The target is a PH domain-containing protein from Holdemanella, or possibly one domain of it. The binding site combines a largely nonpolar helical surface with a short strand and the loops nearby.

Target sequence: MDVVHILEERDVIDINVIAKNTYYFSINNNLSGFITERNTIKYFEYLVAILEPGESIYLPFIDTPGSCYYATQYRIIKCSKKHFGFKFKEWKWNQIKTVNYLKRGFTGTLTLYTVYVEVKIQVCSYKAKFVCNRLNETKKIAK

The starting design is a helical minibinder of 64 residues: MSKYELLKKPLTDEDIEEIKKELSDFEREFLDFVIKAAKGNKNGKKIIRAIIGIILLVQEVKKQ

A model of the two together, with the target as the first chain:
Amino acid sequence: MDVVHILEERDVIDINVIAKNTYYFSINNNLSGFITERNTIKYFEYLVAILEPGESIYLPFIDTPGSCYYATQYRIIKCSKKHFGFKFKEWKWNQIKTVNYLKRGFTGTLTLYTVYVEVKIQVCSYKAKFVCNRLNETKKIAK
Amino acid sequence: MSKYELLKKPLTDEDIEEIKKELSDFEREFLDFVIKAAKGNKNGKKIIRAIIGIILLVQEVKKQ
């Protein structure tokens, strides 16, 4: 018989409460275009599990289809909802030469210029410049 | 030293207090909540560290 229930009791603090409060903190402080309540709550537990010790989130953002991205000092992490579960993808900063953006109407396109391919991310156009600048700033910090 | 340089290394209690010095009352209350809520969680240190990054981002967005 497994002791899984006992271990869950040891993790008394509900990470979803932390995630919900993080969402409310963010929208009350001008980050409403960078996260959603659903994505913050659903992805936060999974995200915390895959972060390295000492890894910090420097920028969360979302693309227009609703995937969440998290720039850290080591990488850009993409979390996507699957029909059952979540898909995880990463680009380490040493794989990314630079990030550019282009605005076209309501949509901005971020382009990650990696050593292998160009990765295009569709974001709301009003966010494109800020996200692009922040990603390049994060890359500089990530040496 | 920029605030992000502090995030390149493991955070001590001293580092957290240094970060708190530059937070607004609202930001500090939020960080205090997260520290308290994460106590005892097996991923508590990672949770606190992830949240500090978001708080620093909020400060940058407010400047703009």

The binder's fourth helix runs across the site, from target Val48 to Leu31 and Phe130. Its third helix lies against target Ile18, Asn21, Thr22 and Phe25, while its first reaches target Tyr58 and Ile141. Nothing here has been tested at the bench; all structures and changes in binding are model predictions. Each step applies one or two swaps to the running best, initially the starting design.

## Step 1: position 37

With arginine in place of Ala37, predicted binding is essentially unchanged. Both side chains reach from the third helix to target Ile18, and the longer, charged one finds no additional partner. The running best keeps alanine.

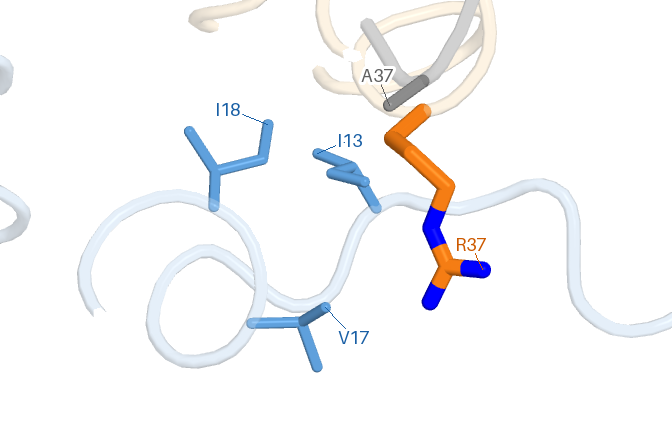
Arginine in place of Ala37 near target Ile13, Val17 and Ile18, with the old side chain gray, the new one orange and the target residues blue. Here and below, any dashes link polar atoms that lie close in one sampled model; the description keeps to bonds found in a majority of the models.

## Step 2: positions 49 and 58

Serine in place of Arg49 and asparagine in place of Val58 bring a predicted loss. On the fourth helix, Arg49 hydrogen-bonds to target Gly54 and Ser56, while Val58 rests among target Phe25, Asn29 and Leu31. The variant cannot be placed reliably, so its contacts are unknown. Serine's short reach or asparagine's polarity could be responsible, and neither swap is kept.

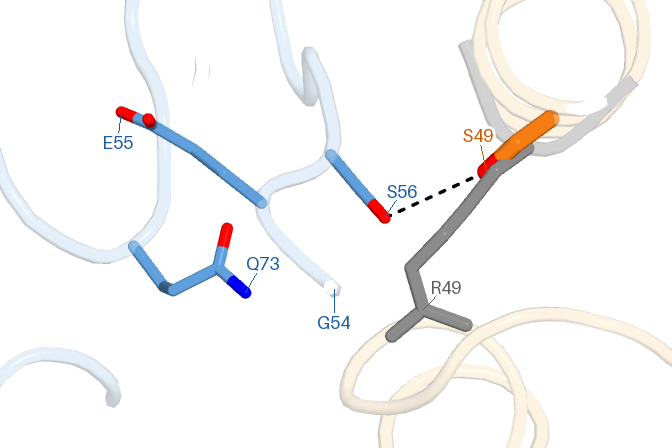
Serine in place of Arg49, beside target Gly54, Glu55 and Ser56.

## Step 3: positions 30 and 60

Leucine goes in place of Phe30 and aspartate in place of Glu60, and computed binding goes down. Phe30 covers target Asn21, Thr22 and Phe25, whereas Glu60 only grazes target Arg134. Losing the broad ring seems the likelier cause, but the swaps come together and the variant's position on the target is uncertain. Both are dropped.

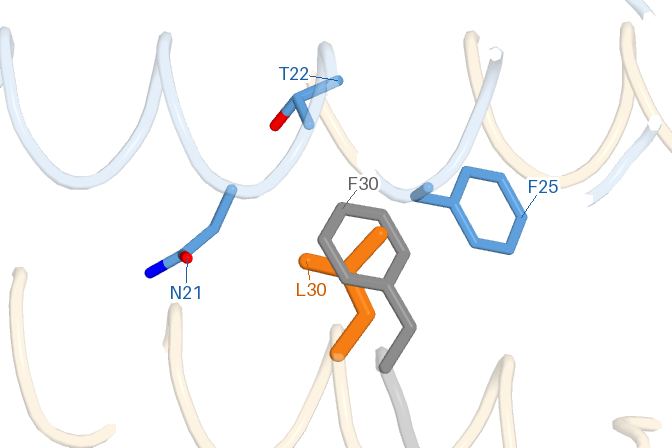
Leucine in place of Phe30, facing target Asn21, Thr22 and Phe25.

## Step 4: positions 37 and 49

The design with phenylalanine in place of Ala37 and glutamine in place of Arg49 is predicted to bind better. Phe37 extends alanine's contact with target Ile18 to Val17, a nonpolar pair well suited to a ring. Gln49 loses touch with target Glu55 but still hydrogen-bonds to Ser56 and the Gly54 backbone. Binder Met1 also picks up target Tyr58, Glu137 and Thr138. Neither swap can be credited alone, and both enter the running best.

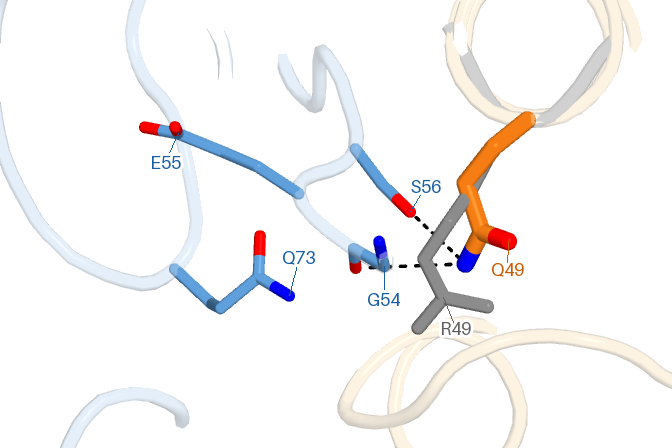
Glutamine in place of Arg49, beside target Gly54, Glu55 and Ser56.

## Step 5: position 46

With arginine in place of Lys46, predicted affinity is lower. Lysine, early in the fourth helix, hydrogen-bonds to the backbone of target Val48 and Leu51 and leans against Pro53. Arginine retains only the interactions with Leu51. Since the charge is the same, its broader tip probably fits these backbone oxygens less well. Lysine stays.

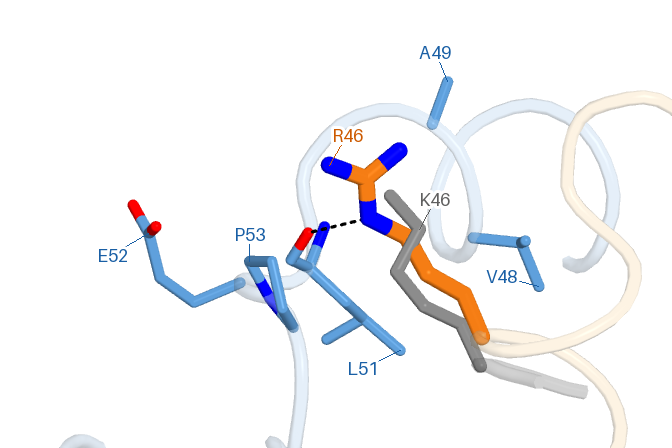
Arginine in place of Lys46, near target Val48, Leu51 and Pro53.

## Step 6: positions 7 and 57

Asparagine in place of both Leu7 and Leu57 gives a large predicted loss. In the first helix, Leu7 rests on target Ser56 and forms backbone hydrogen bonds with it and Gln73, while Asn7 hardly reaches the target. In the fourth, Asn57 hydrogen-bonds to target Tyr58 and Arg134 but gives up leucine's contacts with Leu59, Pro60 and Phe130. The new polar bonds apparently cannot repay what the two leucines supply, and the pair is discarded.

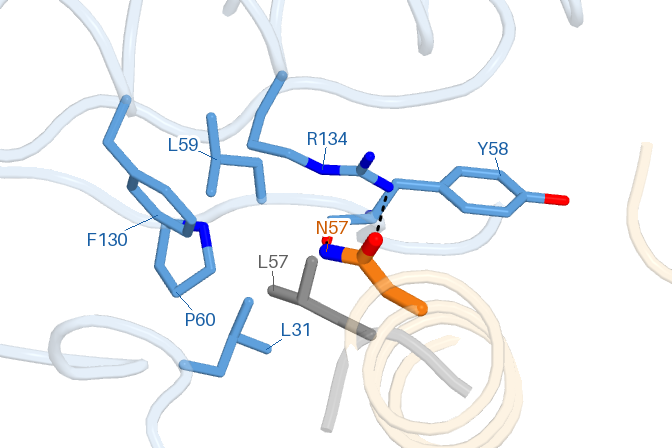
Asparagine in place of Leu57, among target Leu31, Tyr58, Leu59, Pro60, Phe130 and Arg134.

## Step 7: positions 1 and 53

With asparagine in place of Met1 and methionine in place of Gly53, computed binding goes down sharply. Met1 lies across target Tyr58, Arg134, Glu137, Thr138 and Ile141, and Gly53 just brushes target Ile57. No dependable complex emerges for the variant. Methionine may crowd the fourth helix away from the target, or the terminal contacts may be missed. Neither swap is retained.

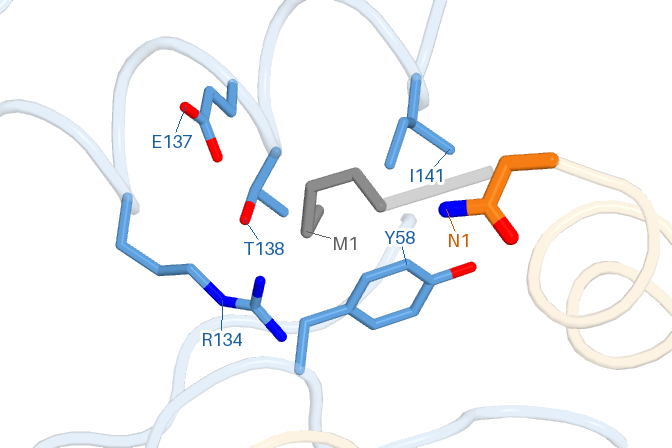
Asparagine in place of Met1 near target Tyr58, Arg134 and Glu137, with the variant overlaid on the earlier design's pose.

## Step 8: position 50

Isoleucine in place of Ala50 yields a predicted gain. From the fourth helix, alanine reaches only target Ile57, whereas isoleucine also meets Phe44, Val48 and Leu51. The branched side chain appears to fill a hydrophobic hollow that a methyl group leaves partly empty. This swap acts alone, so the credit is clear, and it joins the running best.

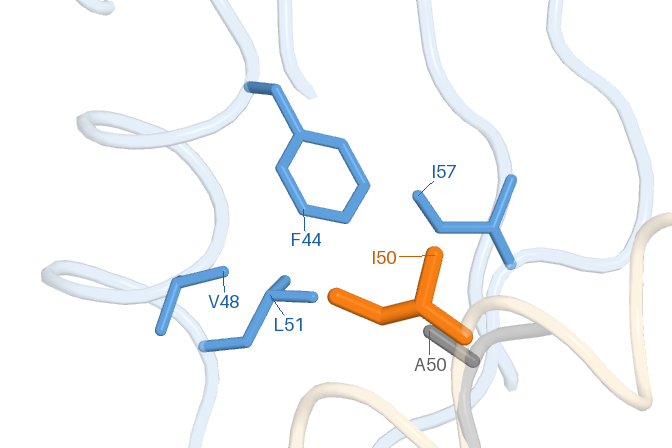
Isoleucine in place of Ala50, among target Phe44, Val48, Leu51 and Ile57.

## Step 9: positions 30 and 36

Histidine in place of Phe30, with leucine in place of Lys36, leaves predicted binding about the same. Histidine preserves the contacts with target Asn21, Thr22 and Phe25 and adds a hydrogen bond to Thr22. Neither residue at binder position 36 engages the target consistently. Alongside step 3, this hints that a flat ring suits position 30. The running best stands.

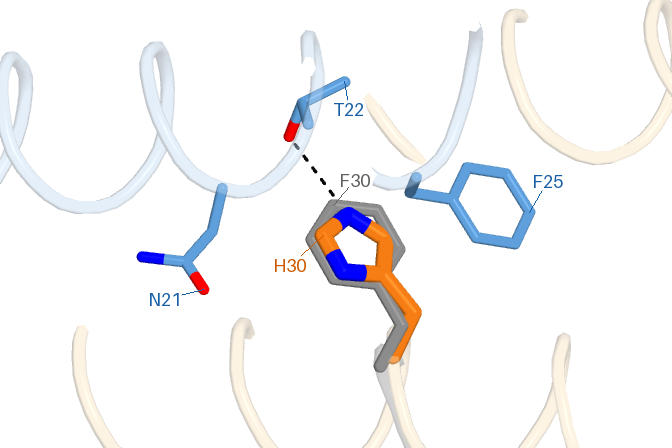
Histidine in place of Phe30, facing target Asn21, Thr22 and Phe25.

## Step 10: position 7

With tryptophan in place of Leu7, the design is predicted to bind far worse. Tryptophan still touches target Ser56 and Tyr58, but the backbone hydrogen bond to Ser56 disappears, as do those from binder Tyr4 to target Tyr58 and binder Lys8 to target Gln73. The bulky ring may unseat the first helix. Leucine remains.

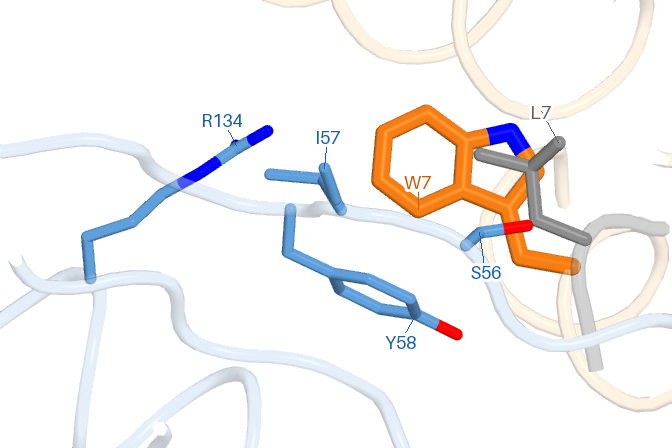
Tryptophan in place of Leu7, near target Ser56, Ile57 and Tyr58.

## Step 11: positions 4 and 26

Glycine goes in place of Tyr4 and asparagine in place of Phe26, and computed binding goes up. Gly4 keeps the backbone hydrogen bond to target Tyr58 but loses tyrosine's side-chain contacts with Tyr58, Arg134 and Ile141. In the third helix, Asn26 trades packing against target Phe25 and Asn29 for a hydrogen bond to Asn29. The contacts do not readily explain the result, and either swap could be responsible. Both are carried forward.

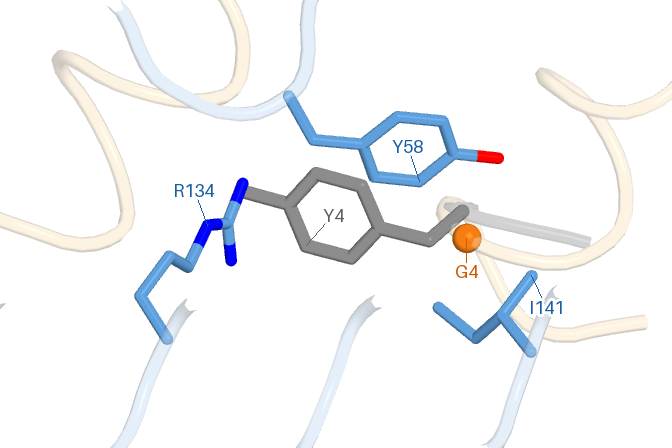
Glycine in place of Tyr4, near target Tyr58, Arg134 and Ile141.

## Step 12: positions 7 and 37

With alanine in place of Leu7 and lysine in place of Phe37, predicted affinity is much lower. Ala7 touches target Tyr58 and Gln73 but lets go of Ser56, and Lys37 holds target Ile18 but not Val17. Each swap removes a sizeable hydrophobic side chain from the interface, so both may contribute. The pair is set aside.

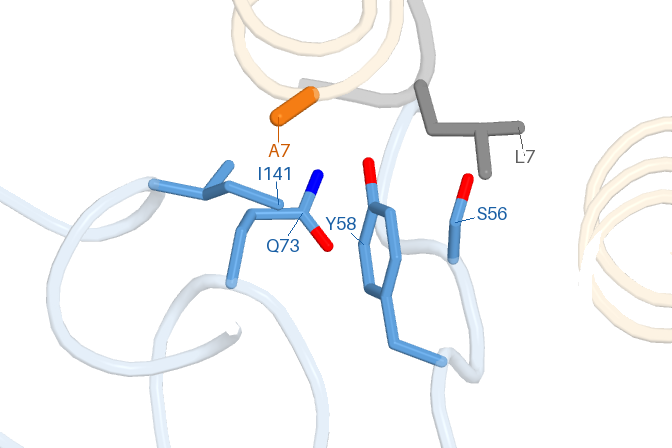
Alanine in place of Leu7, near target Ser56, Tyr58 and Gln73.

## Step 13: positions 7 and 38

Valine in place of Leu7 and arginine in place of Ala38 produce a large predicted loss. Val7 makes backbone hydrogen bonds to target Ser56 and Tyr58, but lacks leucine's bond to Gln73 and its packing against Ser56. Binder position 38 has no lasting target contact either way. Suspicion falls on the shorter valine, though arginine could act indirectly, and neither is adopted.

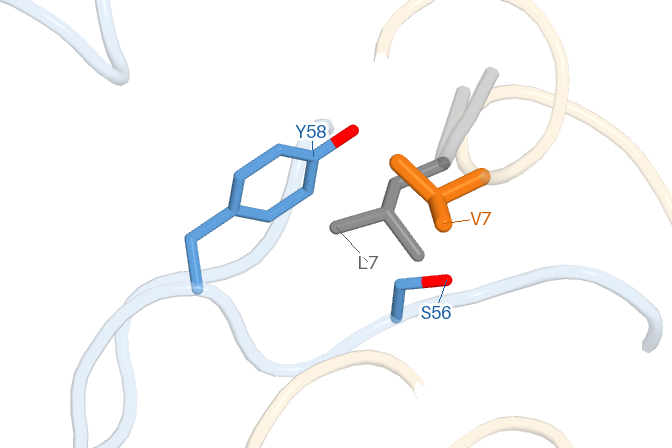
Valine in place of Leu7, beside target Ser56 and Tyr58.

## Step 14: position 46

With glutamate in place of Lys46, predicted binding is reduced. Lysine's hydrogen bonds to the backbone of target Val48 and Leu51 vanish, and glutamate finds no stable partner. A carboxylate cannot donate hydrogen bonds to carbonyl oxygens, which probably explains the result. The running best keeps lysine.

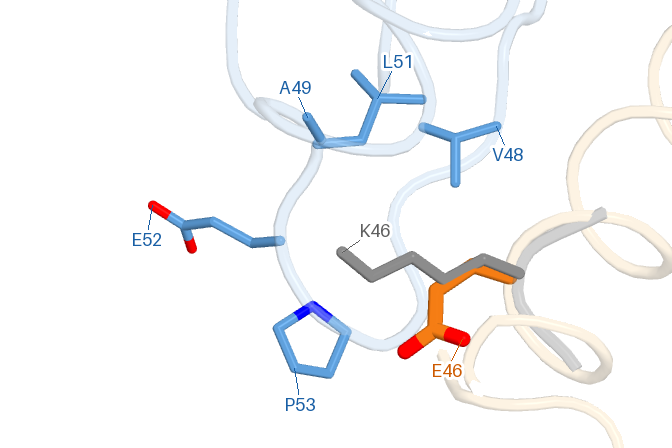
Glutamate in place of Lys46, near target Val48, Leu51 and Glu52.

## Step 15: position 5

Serine in place of Glu5 lowers predicted affinity. Glutamate only skims target Ile141, and serine makes no persistent contact, so the interface offers little explanation. Serine's weaker preference for helices might unsettle the first helix. Glutamate is retained.

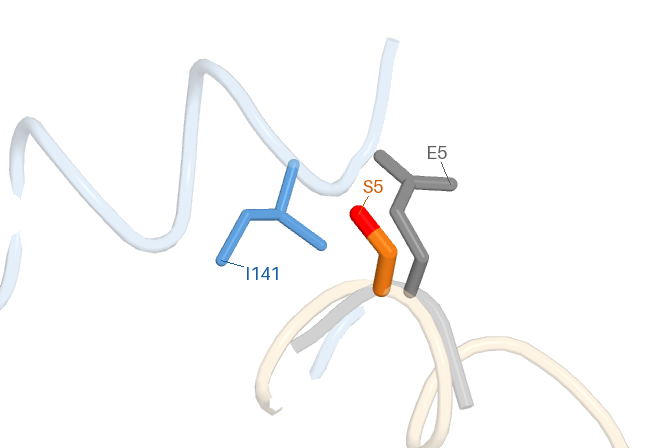
Serine in place of Glu5, near target Ile141.

## Step 16: position 39

Alanine in place of Lys39 leaves computed binding roughly level. This third-helix position has no regular contact with the target before or after, which fits the neutral result. The swap is not taken up.

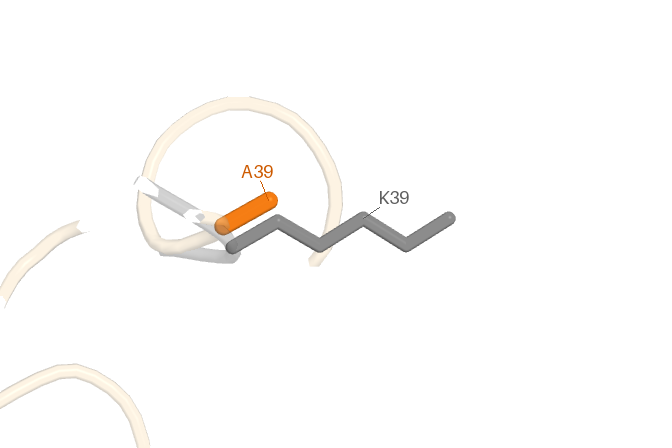
Alanine in place of Lys39, with no target residue close enough to draw.

## Step 17: positions 46 and 57

With tyrosine in place of Lys46 and phenylalanine in place of Leu57, the design is predicted to bind worse. Tyr46 lies against target Glu52 and Pro53 without lysine's hydrogen bonds. Phe57 keeps target Leu31, Leu59 and Pro60 and adds Phe34 and Phe130. The earlier single swaps at position 46 point to the missing lysine, leaving phenylalanine's own effect unknown. Both swaps are dropped.

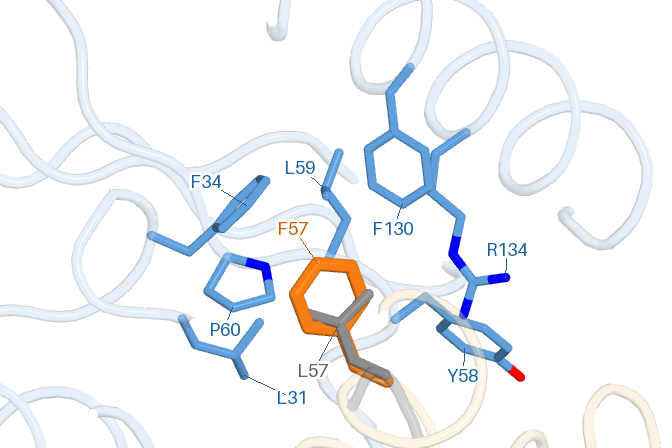
Phenylalanine in place of Leu57, among target Leu31, Phe34, Leu59, Pro60 and Phe130.

## The final design and what the target wants

The best design overall comes from step 11 and is predicted to bind far better than the start. Its new residues are Gly4, Asn26, Phe37, Gln49 and Ile50.

Final sequence: MSKGELLKKPLTDEDIEEIKKELSDNEREFLDFVIKFAKGNKNGKKIIQIIIGIILLVQEVKKQ

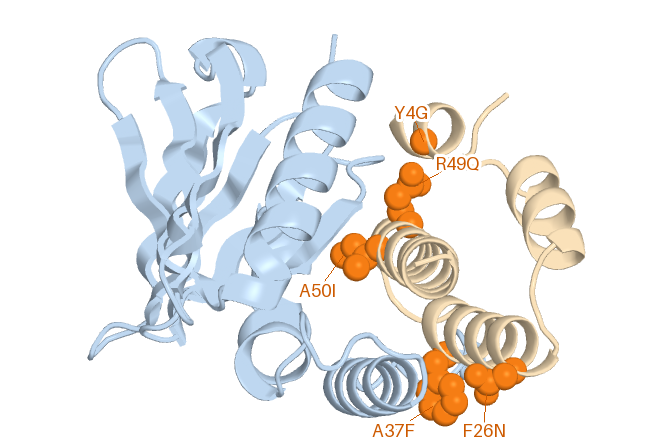
The final complex, with the target pale blue, the binder pale orange and the side chains that differ from the start as orange spheres.

The predictions favor a hydrophobic face on the binder's fourth helix. The clearest case is isoleucine at position 50, against target Phe44, Val48, Leu51 and Ile57. Binder Leu57 and Val58 continue that face toward target Leu31, and asparagine at either appears only in pairs with a predicted loss. On the third helix, the predictions lean toward rings at position 30, over target Phe25, and position 37, over target Val17 and Ile18, although this evidence also comes from paired swaps.

Among polar contacts, they favor lysine at binder position 46, donating hydrogen bonds to the target backbone where even arginine falls short. Glutamine at 49 maintains bonds to target Gly54 and Ser56. Binder positions 4 and 26 need no aromatic rings, since glycine and asparagine together improve predicted binding.

At binder position 7 the predictions favor leucine, seated on target Ser56 and Tyr58. Every design with something larger, smaller or more polar there shows a large predicted loss, though only tryptophan is tested alone. The changes to avoid on this evidence are replacing Leu7 or Lys46, putting serine at position 5 and, more tentatively, adding bulk at position 53 or trading hydrophobic contact on the fourth helix for hydrogen bonds.